The target was a DUF1376 domain-containing protein from Rhodobacterales.

Target sequence: MTDNPITLQPGPVFYEVFLGALMIYGTNLKEWAALHGYDANNAKMAAVGAWNGPKAKELRQKMIDRVGEDTFRHLYQLRMAQEERGAA

Starting antibody Fv, with VH and VL each numbered sequentially: VH: EVQLVQSGAEVKKPGSSVKVSCKASGGTFRYHLISWVRQAPGQGLEWMGAISKILGILNYAQKFQGRVTITADESTSTAYMELSSLRSEDTAVYYCARIDFGEGPSDYWGQGTLVTVSS VL: NFMLTQPHSVSESPGKTVTISCTRSSGSISGYFVQWYQQRPGSAPTTVIYEDDERPSGVPDRFSGSIDSSSNSASLTISGLKTEDEADYYCQSAGSNYYIKVFGGGTKLTVL

This is the structural model for those sequences.
């Protein structure tokens, strides 16, 4: 059987995973977004999916790359499982 | 290709309610932000509120808080906007618009629904 | 709360360039992406610029968007004006509650 990884969707889980990772790195969204030429509010809106054009998609990919795709996906899956259990 | 098809024009009396529907063809609402915007005759665009089931969003502009109810039915791919306690100033064209998570710009607009409030 | 202020009307001759401003009253214009919509009489709006300066497929490259942080404003620039560009134009951005959207008052463009 082939393993098809879960698709990382923009949303609250995506945003929370990225924020958590930044806290572990000892930084914050304002500092990180500024390094990429964006205000923290635009970065947040890209992560949650309120912005979904080329700049927002590129920014989400940079968020994934900052954390590392395998790590991001693992944390995302764990957090999604918590959401599903809480929603039941 | 996604199209947003809205319900037909309505004539309403002051104090009543109107419920406008917005059906997406060729897609679903689950992964999308659906916004409602109105335009009174000769006036500009006015944002009323938005819903996204997957993002857990249900927000209303402060002006409409308490009078507007926005809902969505994923099984029929239909969003609804209900405005209560209608006044003559609520006479407007009401639009729905969809924000897509896909490629390029994701704004698709419905054709608009004229609601006329007259005694 | 914030407002987006646009000129009520602008006019220019075919072939010339026009710029429509959109000034944000509070909060940083660069904090939230700006969209621009074109609305012809009797029609729903269509997007001509999103994410400050991105053009949707099918929008001519003579439409461009820009941000000026020093004046806290966005601009829509239309070069090579054509008579079909005569329309109302609206800017749009978000507030501090990032799902709340605000439109500018709109600008009527007349092409003489």
């Amino acid at each position: 059987m082939t393993d098809n990884p879960i698709t990382l969707q923009p949303g609250p889980v995506f945003y929370e995973v990225f924020l958590g990772a930044l806290m572990i790195y000892g930084t914050n969204l304002k500092e990180w977004a500024a390094l990429h030429g964006y205000d923290a509010n635009n970065a947040k809106m890209a992560a949650v999916g309120a912005w979904n054009g080329p700049k927002a998609k590129e920014l989400r990919q940079k968020m994934i790359d900052r954390v590392g795709e395998d790590t991001f996906r693992h944390l995302y899956q764990l957090r999604m499982a918590q959401e599903e259990r809480g929603a039941a | 290709e996604v199209q947003l098809v809205q319900s037909g024009a309505e004539v309403k009396k002051p104090g009543s309610s109107v419920k406008v529907s917005c059906k997406a063809s060729g897609g679903t609402f689950r992964y999308h932000l659906i916004s409602w915007v109105r335009q009174a005759p000769g006036q500009g665009l006015e944002w009323m509120g938005a819903i996204s089931k997957i993002l857990g969003i249900l927000n209303y502009a402060q002006k409409f808080q308490g009078r507007v109810t926005i809902t969505a039915d994923e099984s029929t791919s239909t969003a609804y906007m209900e405005l209560s306690s209608l006044r003559s100033e609520d006479t407007a064209v009401y639009y729905c618009a969809r924000i897509d998570f896909g490629e390029g710009p994701s704004d698709y607009w419905g054709q608009g629904t004229l609601v006329t409030v007259s005694s | 709360n914030f407002m987006l202020t646009q000129p009520h009307s602008v006019s220019e001759s075919p072939g010339k360039t026009v710029t429509i401003s959109c000034t944000r009253s509070s909060g940083s214009i660069s904090g939230y992406f700006v969209q621009w919509y074109q609305q012809r009489p009797g029609s729903a709006p269509t997007t001509v610029i999103y994410e400050d300066d991105e053009r949707p497929s099918g929008v001519p490259d003579r439409f461009s968007g820009s941000i000026d942080s020093s004046s806290n404003s966005a601009s829509l620039t239309i070069s090579g004006l054509k008579t079909e560009d005569e329309a109302d134009y609206y800017c749009q951005s978000a507030g501090s509650n990032y799902y709340i959207k605000v439109f500018g008052g709109g600008t009527k463009l007349t092409v003489l």

All structures and binding outcomes described here were predicted by computation, and none was measured in an experiment.

The first mutant carried VH G104Y, and what it did to predicted binding, relative to the starting design, was essentially nothing. The glycine, in CDR-H3, had only grazed target N52 and K57, and the tyrosine found no lasting partner. The large ring was apparently accommodated without being used, so the starting design remained the running best.

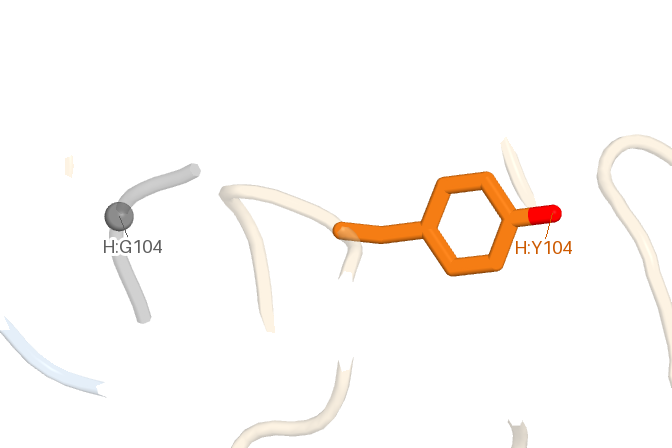
VH G104Y, with the old side chain gray and the new one orange; target residues, blue in the close-ups, are too distant to appear here. Dashes in these pictures mark polar contacts in a single prediction; the text follows the consensus of the predictions, so the two can differ.

VL F33P+G95F was predicted to bind far less strongly than the running best. In CDR-L1, F33 had nestled against target Y38, N42, W51 and K55 while its backbone hydrogen-bonded to N42, whereas G95 in CDR-L3 had no stable contact. The mutant could not be placed on the target with confidence. Proline lacks both an aromatic ring and a backbone NH, which made it a plausible culprit, although the added bulk at VL 95 may also have interfered.

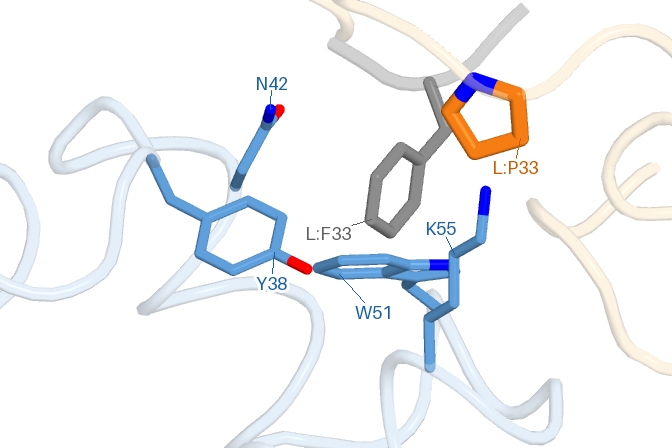
VL F33P beside target Y38, N42, W51 and K55.

What VL Y32F+Y50Q did was boost predicted binding greatly. In CDR-L1, Y32 had both touched and hydrogen-bonded to target N41, and phenylalanine kept the packing without the bond. At framework position 50, tyrosine had covered target G53 and P54, while glutamine met only P54. Elsewhere, VL K101 came to rest against target W51. Since both replacements gave up contacts, the smaller side chains may have let the surrounding interface settle better, but this mutant could not apportion the credit. Both were carried forward in the new running best.

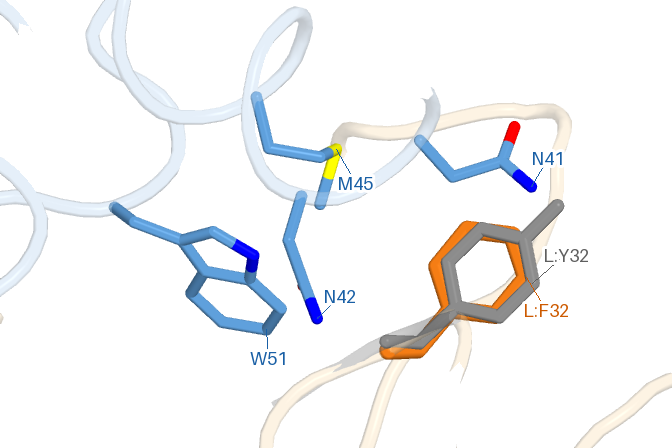
VL Y32F with target N41, N42, M45 and W51.

The effect of VL E54R+Y99L on computed binding, judged against the running best, was a large reduction. E54 in CDR-L2 had lain against target K55. Y99 in CDR-L3 had contacted target V48 and A50 and hydrogen-bonded to the V48 backbone. No reliable arrangement of the mutant complex emerged. Arginine would have put a positive charge beside a target lysine, and leucine had no hydroxyl to offer the target backbone, so either could have contributed.

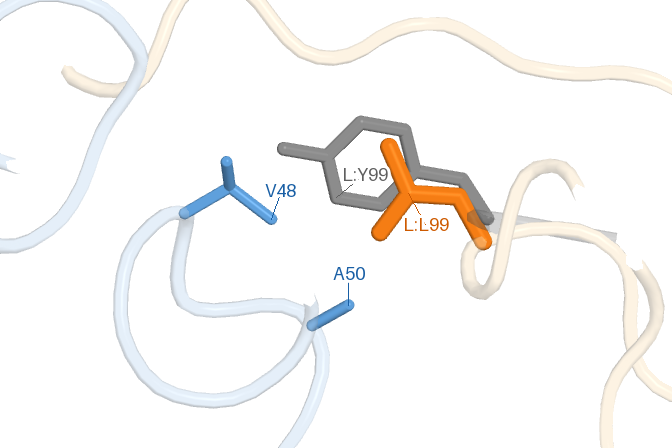
VL Y99L laid onto the earlier design's pose, near target V48 and A50.

The modelled grip of the VL F33G+Y98K mutant loosened sharply, and its position on the target became uncertain. Glycine removed the ring that had sat among target Y38, N42, W51 and K55. In CDR-L3, Y98 had leaned on target K44, M45 and V48, a helical surface where methionine, valine and the hydrocarbon stem of lysine suit an aromatic partner. A lysine probably covered that surface poorly and may have been repelled by target K44.

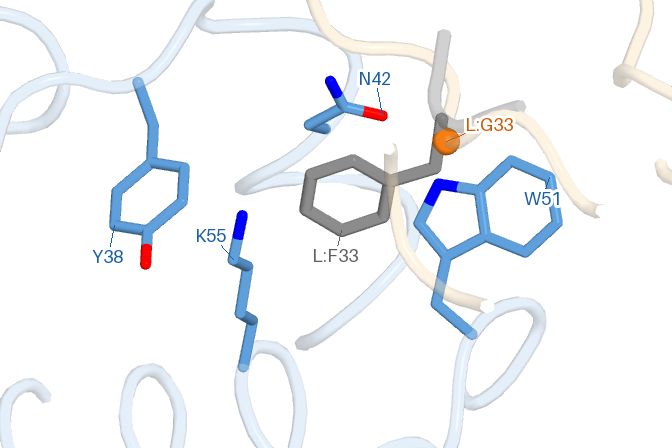
VL F33G laid onto the earlier design's pose, with target Y38, N42, W51 and K55.

With VL Y98E+Y99V, the predicted association with the target deteriorated severely. The neighbouring tyrosines had together spanned target K44, M45, V48 and A50, but neither new residue held a contact. The binder shifted, also separating VH Y31 from target Q9 and undoing the packing of VL E54 on target K55 and VL A94 on target W51. Glutamate might have seemed a natural partner for target K44, yet no salt bridge formed. This patch appeared to need the reach and breadth of one or both rings.

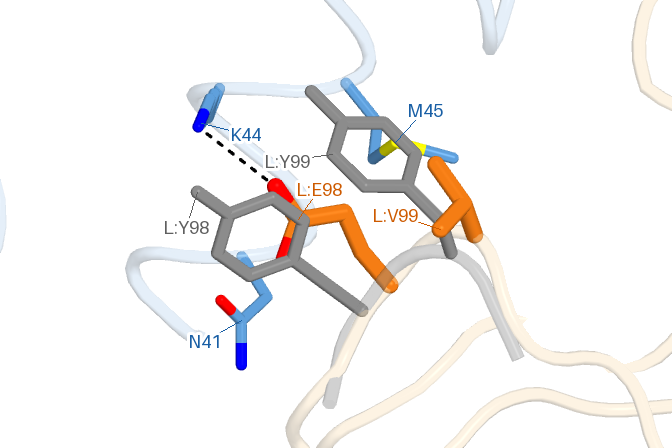
VL Y98E+Y99V with target N41, K44 and M45, the old binder laid onto the new pose.

What VL K101L did to predicted binding was next to nothing. The CDR-L3 lysine had rested on target W51, and leucine did not maintain that contact, while VL E51 gained one with target P54. The loss and the gain may have offset each other. The replacement was not kept, leaving the running best with only VL Y32F+Y50Q.

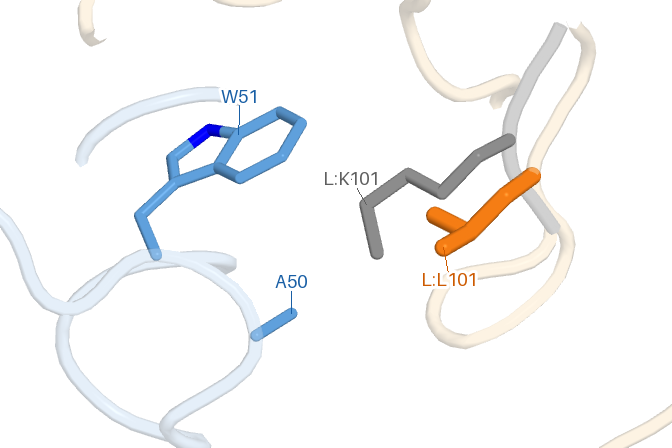
VL K101L near target A50 and W51.

The VL S30Y+F32N mutant was computed to bind much more weakly than the running best. In CDR-L1, S30 had made a backbone hydrogen bond to target N42, whereas tyrosine lay against target D39 and bonded to its backbone. Asparagine at VL 32 exchanged packing on target N41 for a hydrogen bond, and the VL G31 backbone also bonded to N41. Meanwhile, VL F33 lost its bond to target N42, and VL K101 left target W51. New hydrogen bonds must repay the cost of stripping water from polar groups, and these apparently did not make up for what was disturbed.

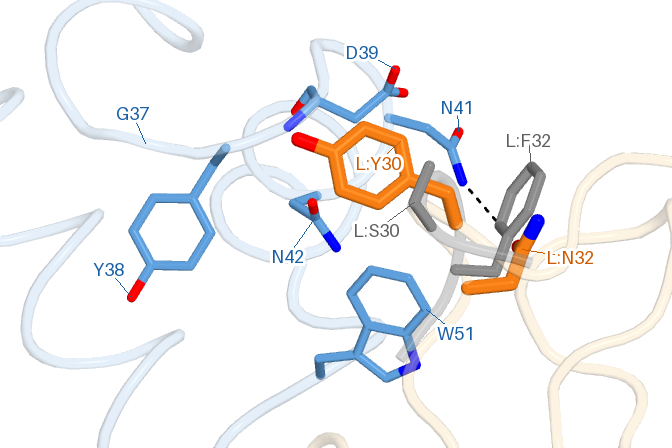
VL S30Y+F32N with target G37, Y38, D39, N41, N42 and W51.

What VH I99S + VL E51Q+Y99R did was cut predicted binding drastically, leaving no dependable model of the complex. VH I99 in CDR-H3 had merely brushed target A50 and N52. VL E51 in CDR-L2 had been much more involved, hydrogen-bonding to the backbone of target G53, K55 and A56, where a loop entered a helix. Exposed NH groups at the start of a helix suit a carboxylate, so neutral glutamine was probably a poor substitute. However, the loss of the VL Y99 ring from target V48 and A50 offered an equally reasonable explanation.

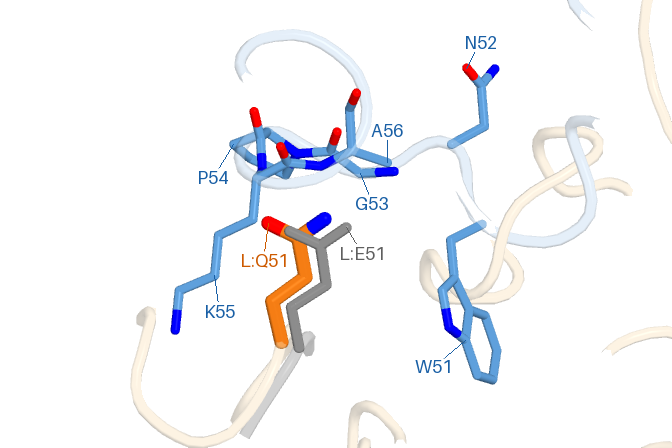
VL E51Q laid onto the earlier design's pose, beside the target stretch from W51 to A56.

The effect of VH Y31N on modelled binding was an improvement. This CDR-H1 tyrosine had pressed against target Q9, which the shorter asparagine scarcely reached. The contacts did not explain the gain, though a small polar residue may simply have suited this edge of the interface better. VH Y31N joined VL Y32F+Y50Q in the running best.

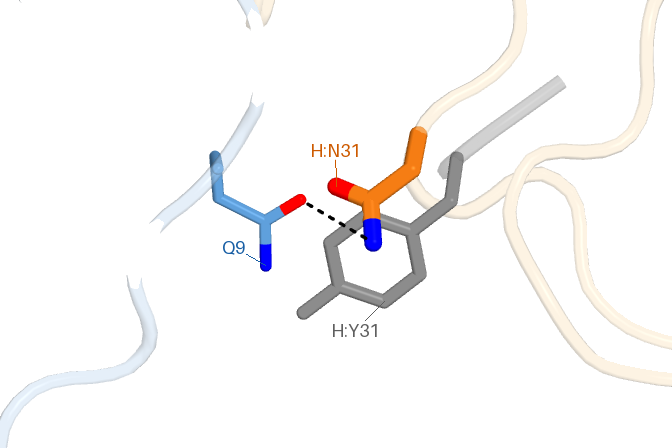
VH Y31N next to target Q9.

The predicted grip of the VL N97E mutant loosened. Neither asparagine nor glutamate at this CDR-L3 position made a persistent contact with the target, so direct interactions did not account for the decline. The running best was unchanged.

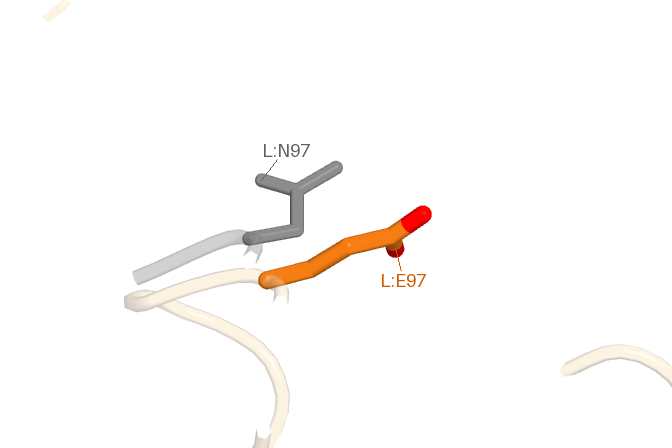
VL N97E, with no target residue near enough to be drawn.

With VL Y50Q reversed by Q50Y, the computed association weakened. Glutamine in the running best only skimmed target G53 and P54, and the restored tyrosine settled on P54. VL E54 traded its packing on target K55 for a salt bridge, but VL A94 lost its packing on target W51, as did VL Y99 on target V48. In this background, a closer fit at the framework seemed to come at the expense of CDR-L3, and glutamine stayed.

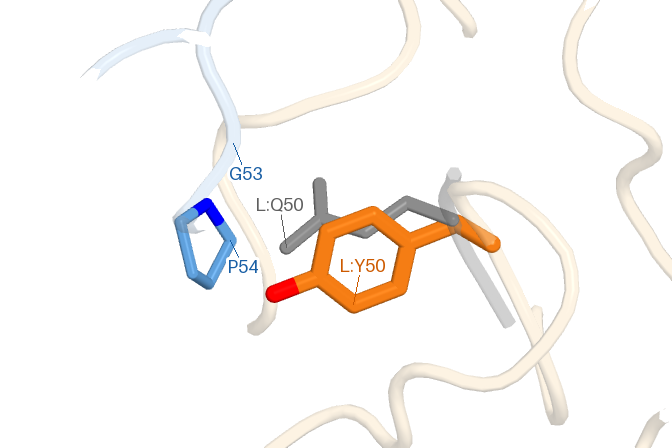
VL Q50Y with target G53 and P54.

What VL Q50V+E51Q+D53Y did to expected binding, relative to the running best, was reduce it greatly. Q50 had been only marginally engaged, but E51 had held the backbone of target G53, K55 and A56, and D53 had formed a salt bridge with target K55. The mutant had no trustworthy docked position. Removing two negative charges from CDR-L2 probably spoiled its match to the lysine and the start of its helix, although no single replacement could be blamed.

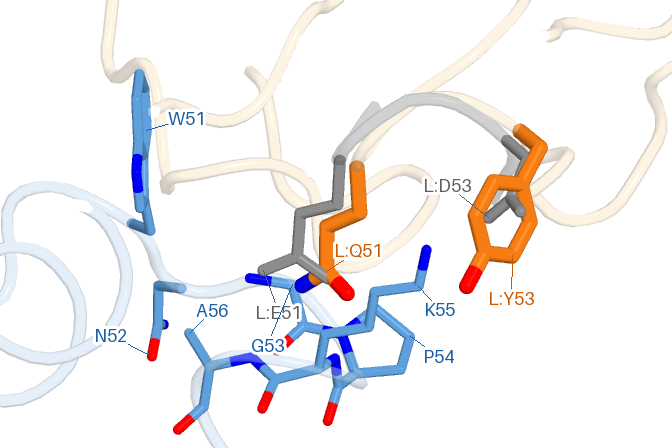
VL E51Q+D53Y laid onto the earlier design's pose, along target W51 to A56.

VL K101L, now made in the design carrying VH Y31N, was predicted to bind less strongly than the running best. The lysine had lightly touched target A50 and W51, and leucine made no stable contact. VH L55 gained packing on target V48 and A50, and VH D100 gained a backbone bond to target N52, but VL S30 and G31 both lost backbone bonds to target N42. Contact thus moved from CDR-L1 toward VH, apparently an unfavourable exchange here, and the lysine was retained.

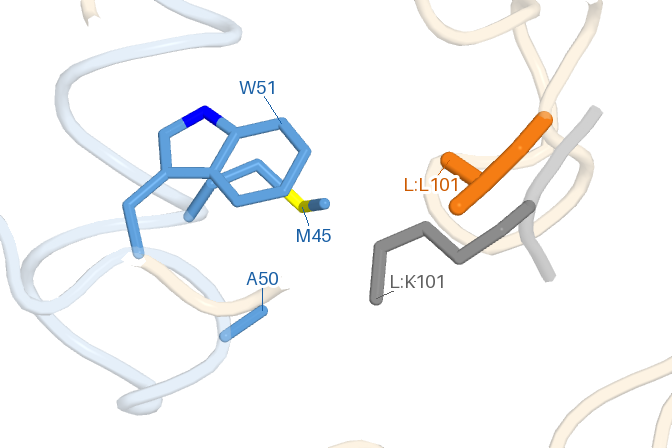
VL K101L with target M45, A50 and W51.

What VL Q50Y+N97E+K101L did was boost predicted binding, even though each replacement alone had weakened it in the same running best. Y50 rested on target P54, as it had singly. However, E97 now made a backbone hydrogen bond to target N41, and L101 packed against target W51, contacts that neither had achieved alone.

CDR-L1 rearranged as well. VL S30 and G31 released target N42, G31 bonded backbone to backbone with target D39, VL F32 moved from target N41 to D39, and VL F33 additionally reached target A56. The replacements seemed to support a fit that was available only in combination, so their separate effects were a poor guide to their joint effect. All three were carried into the new running best.

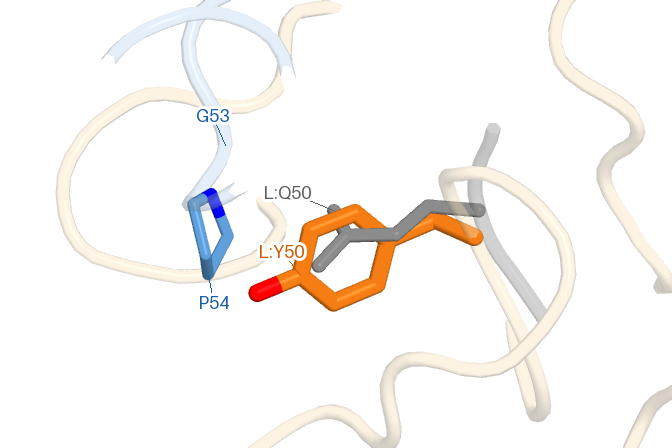
VL Q50Y beside target G53 and P54.

The effect of VL G31S on computed binding was neutral. Serine preserved the glycine's backbone bond to target D39 and added packing against target Y38 and D39. There was evidently room for a small side chain in this part of CDR-L1, but filling it brought no clear benefit, and the running best kept glycine.

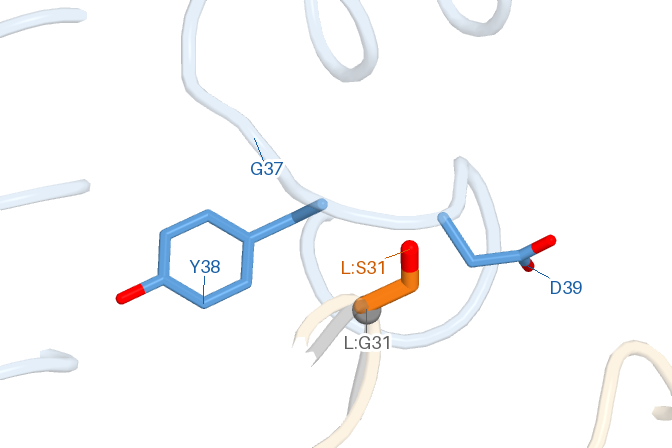
VL G31S with target G37, Y38 and D39.

The modelled grip of the VH F101L+G102Y + VL Y50W mutant neither tightened nor loosened appreciably. In CDR-H3, the backbone bond from position 101 switched from target G53 to N52. The new VH Y102 lay against target Q9, whereas glycine had hovered near target N52, G53 and K57. Tryptophan at VL 50 spread beyond target P54 to N52 and G53, while VL A94 gained contact with target W51 and VL Y98 with target V48. The broader contact conferred no predicted advantage, and none of these replacements was adopted.

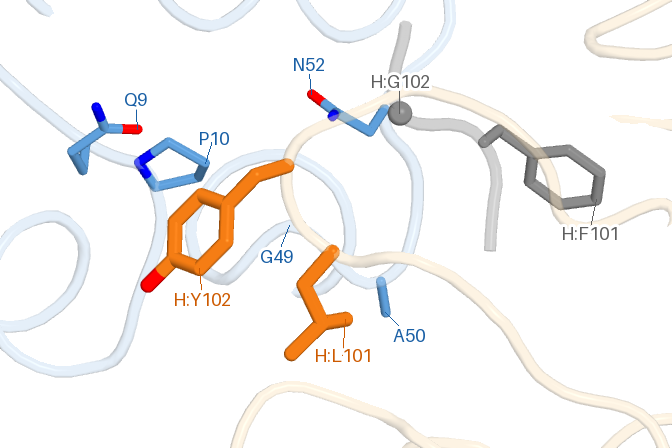
VH F101L+G102Y with target Q9, P10, G49, A50 and N52, the old binder laid onto the new pose.

With VH L55W + VL F33D+Y98L, the predicted association deteriorated badly, and no convincing bound arrangement remained. VH L55 in CDR-H2 had fitted against target V48 and A50, where tryptophan may have been too large. Aspartate at VL 33 put a charge in place of the ring beside target Y38 and W51, and leucine at VL 98 offered less surface to target K44 and M45. Any of these could have contributed, and the running best stood.

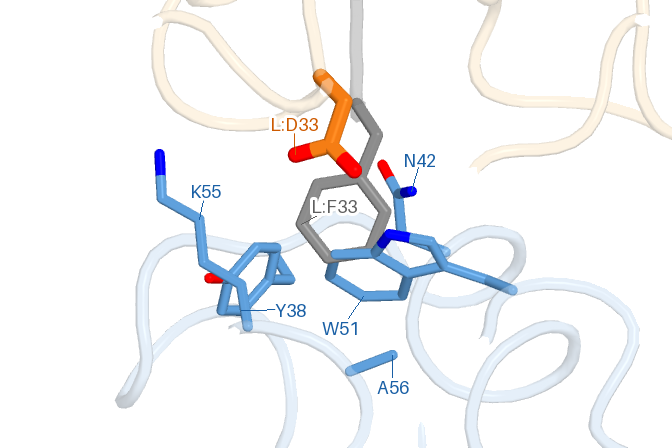
VL F33D among target Y38, N42, W51, K55 and A56.

The best design overall therefore carried VH Y31N + VL Y32F+N97E+K101L, with VL 50 back at its original tyrosine. It was predicted to bind far better than the starting design, and its interface was modelled with confidence.

Final sequence: VH: EVQLVQSGAEVKKPGSSVKVSCKASGGTFRNHLISWVRQAPGQGLEWMGAISKILGILNYAQKFQGRVTITADESTSTAYMELSSLRSEDTAVYYCARIDFGEGPSDYWGQGTLVTVSS VL: NFMLTQPHSVSESPGKTVTISCTRSSGSISGFFVQWYQQRPGSAPTTVIYEDDERPSGVPDRFSGSIDSSSNSASLTISGLKTEDEADYYCQSAGSEYYILVFGGGTKLTVL

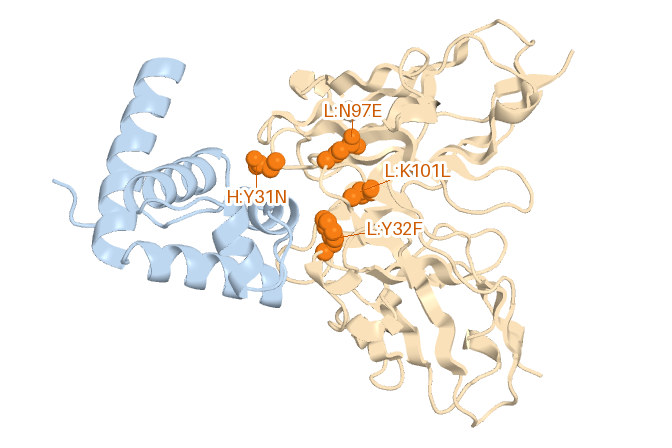
The whole final complex, with the target pale blue, the binder pale orange and the side chains that differ from the start as orange spheres.

The predictions favoured an interface carried mainly by VL, with aromatic side chains on the target's nonpolar surfaces. VL F33 sat among target Y38, N42, W51, K55 and A56, while VL Y98 and Y99 covered target K44, M45 and A50. They also favoured an acidic CDR-L2, with VL E51 bonding to the backbone of target G53, K55 and A56, and VL D53 and E54 pairing with target K55. VH supported these through the aliphatic L55 on target V48 and A50 and a salt bridge from E103 to target K57.

Around that core, the predictions preferred a small polar residue at VH 31 and phenylalanine at VL 32, although the latter was never tested alone. Tyrosine, glutamate and leucine at VL 50, 97 and 101 were favoured as a set, whereas extra bulk in CDR-H3 or at VL 31 brought no evident gain. The changes to avoid were those that removed the rings at VL 33, 98 and 99 or the negative charges of CDR-L2. These always came with other replacements, so their individual costs remained uncertain, but every mutant containing one was predicted to bind far worse.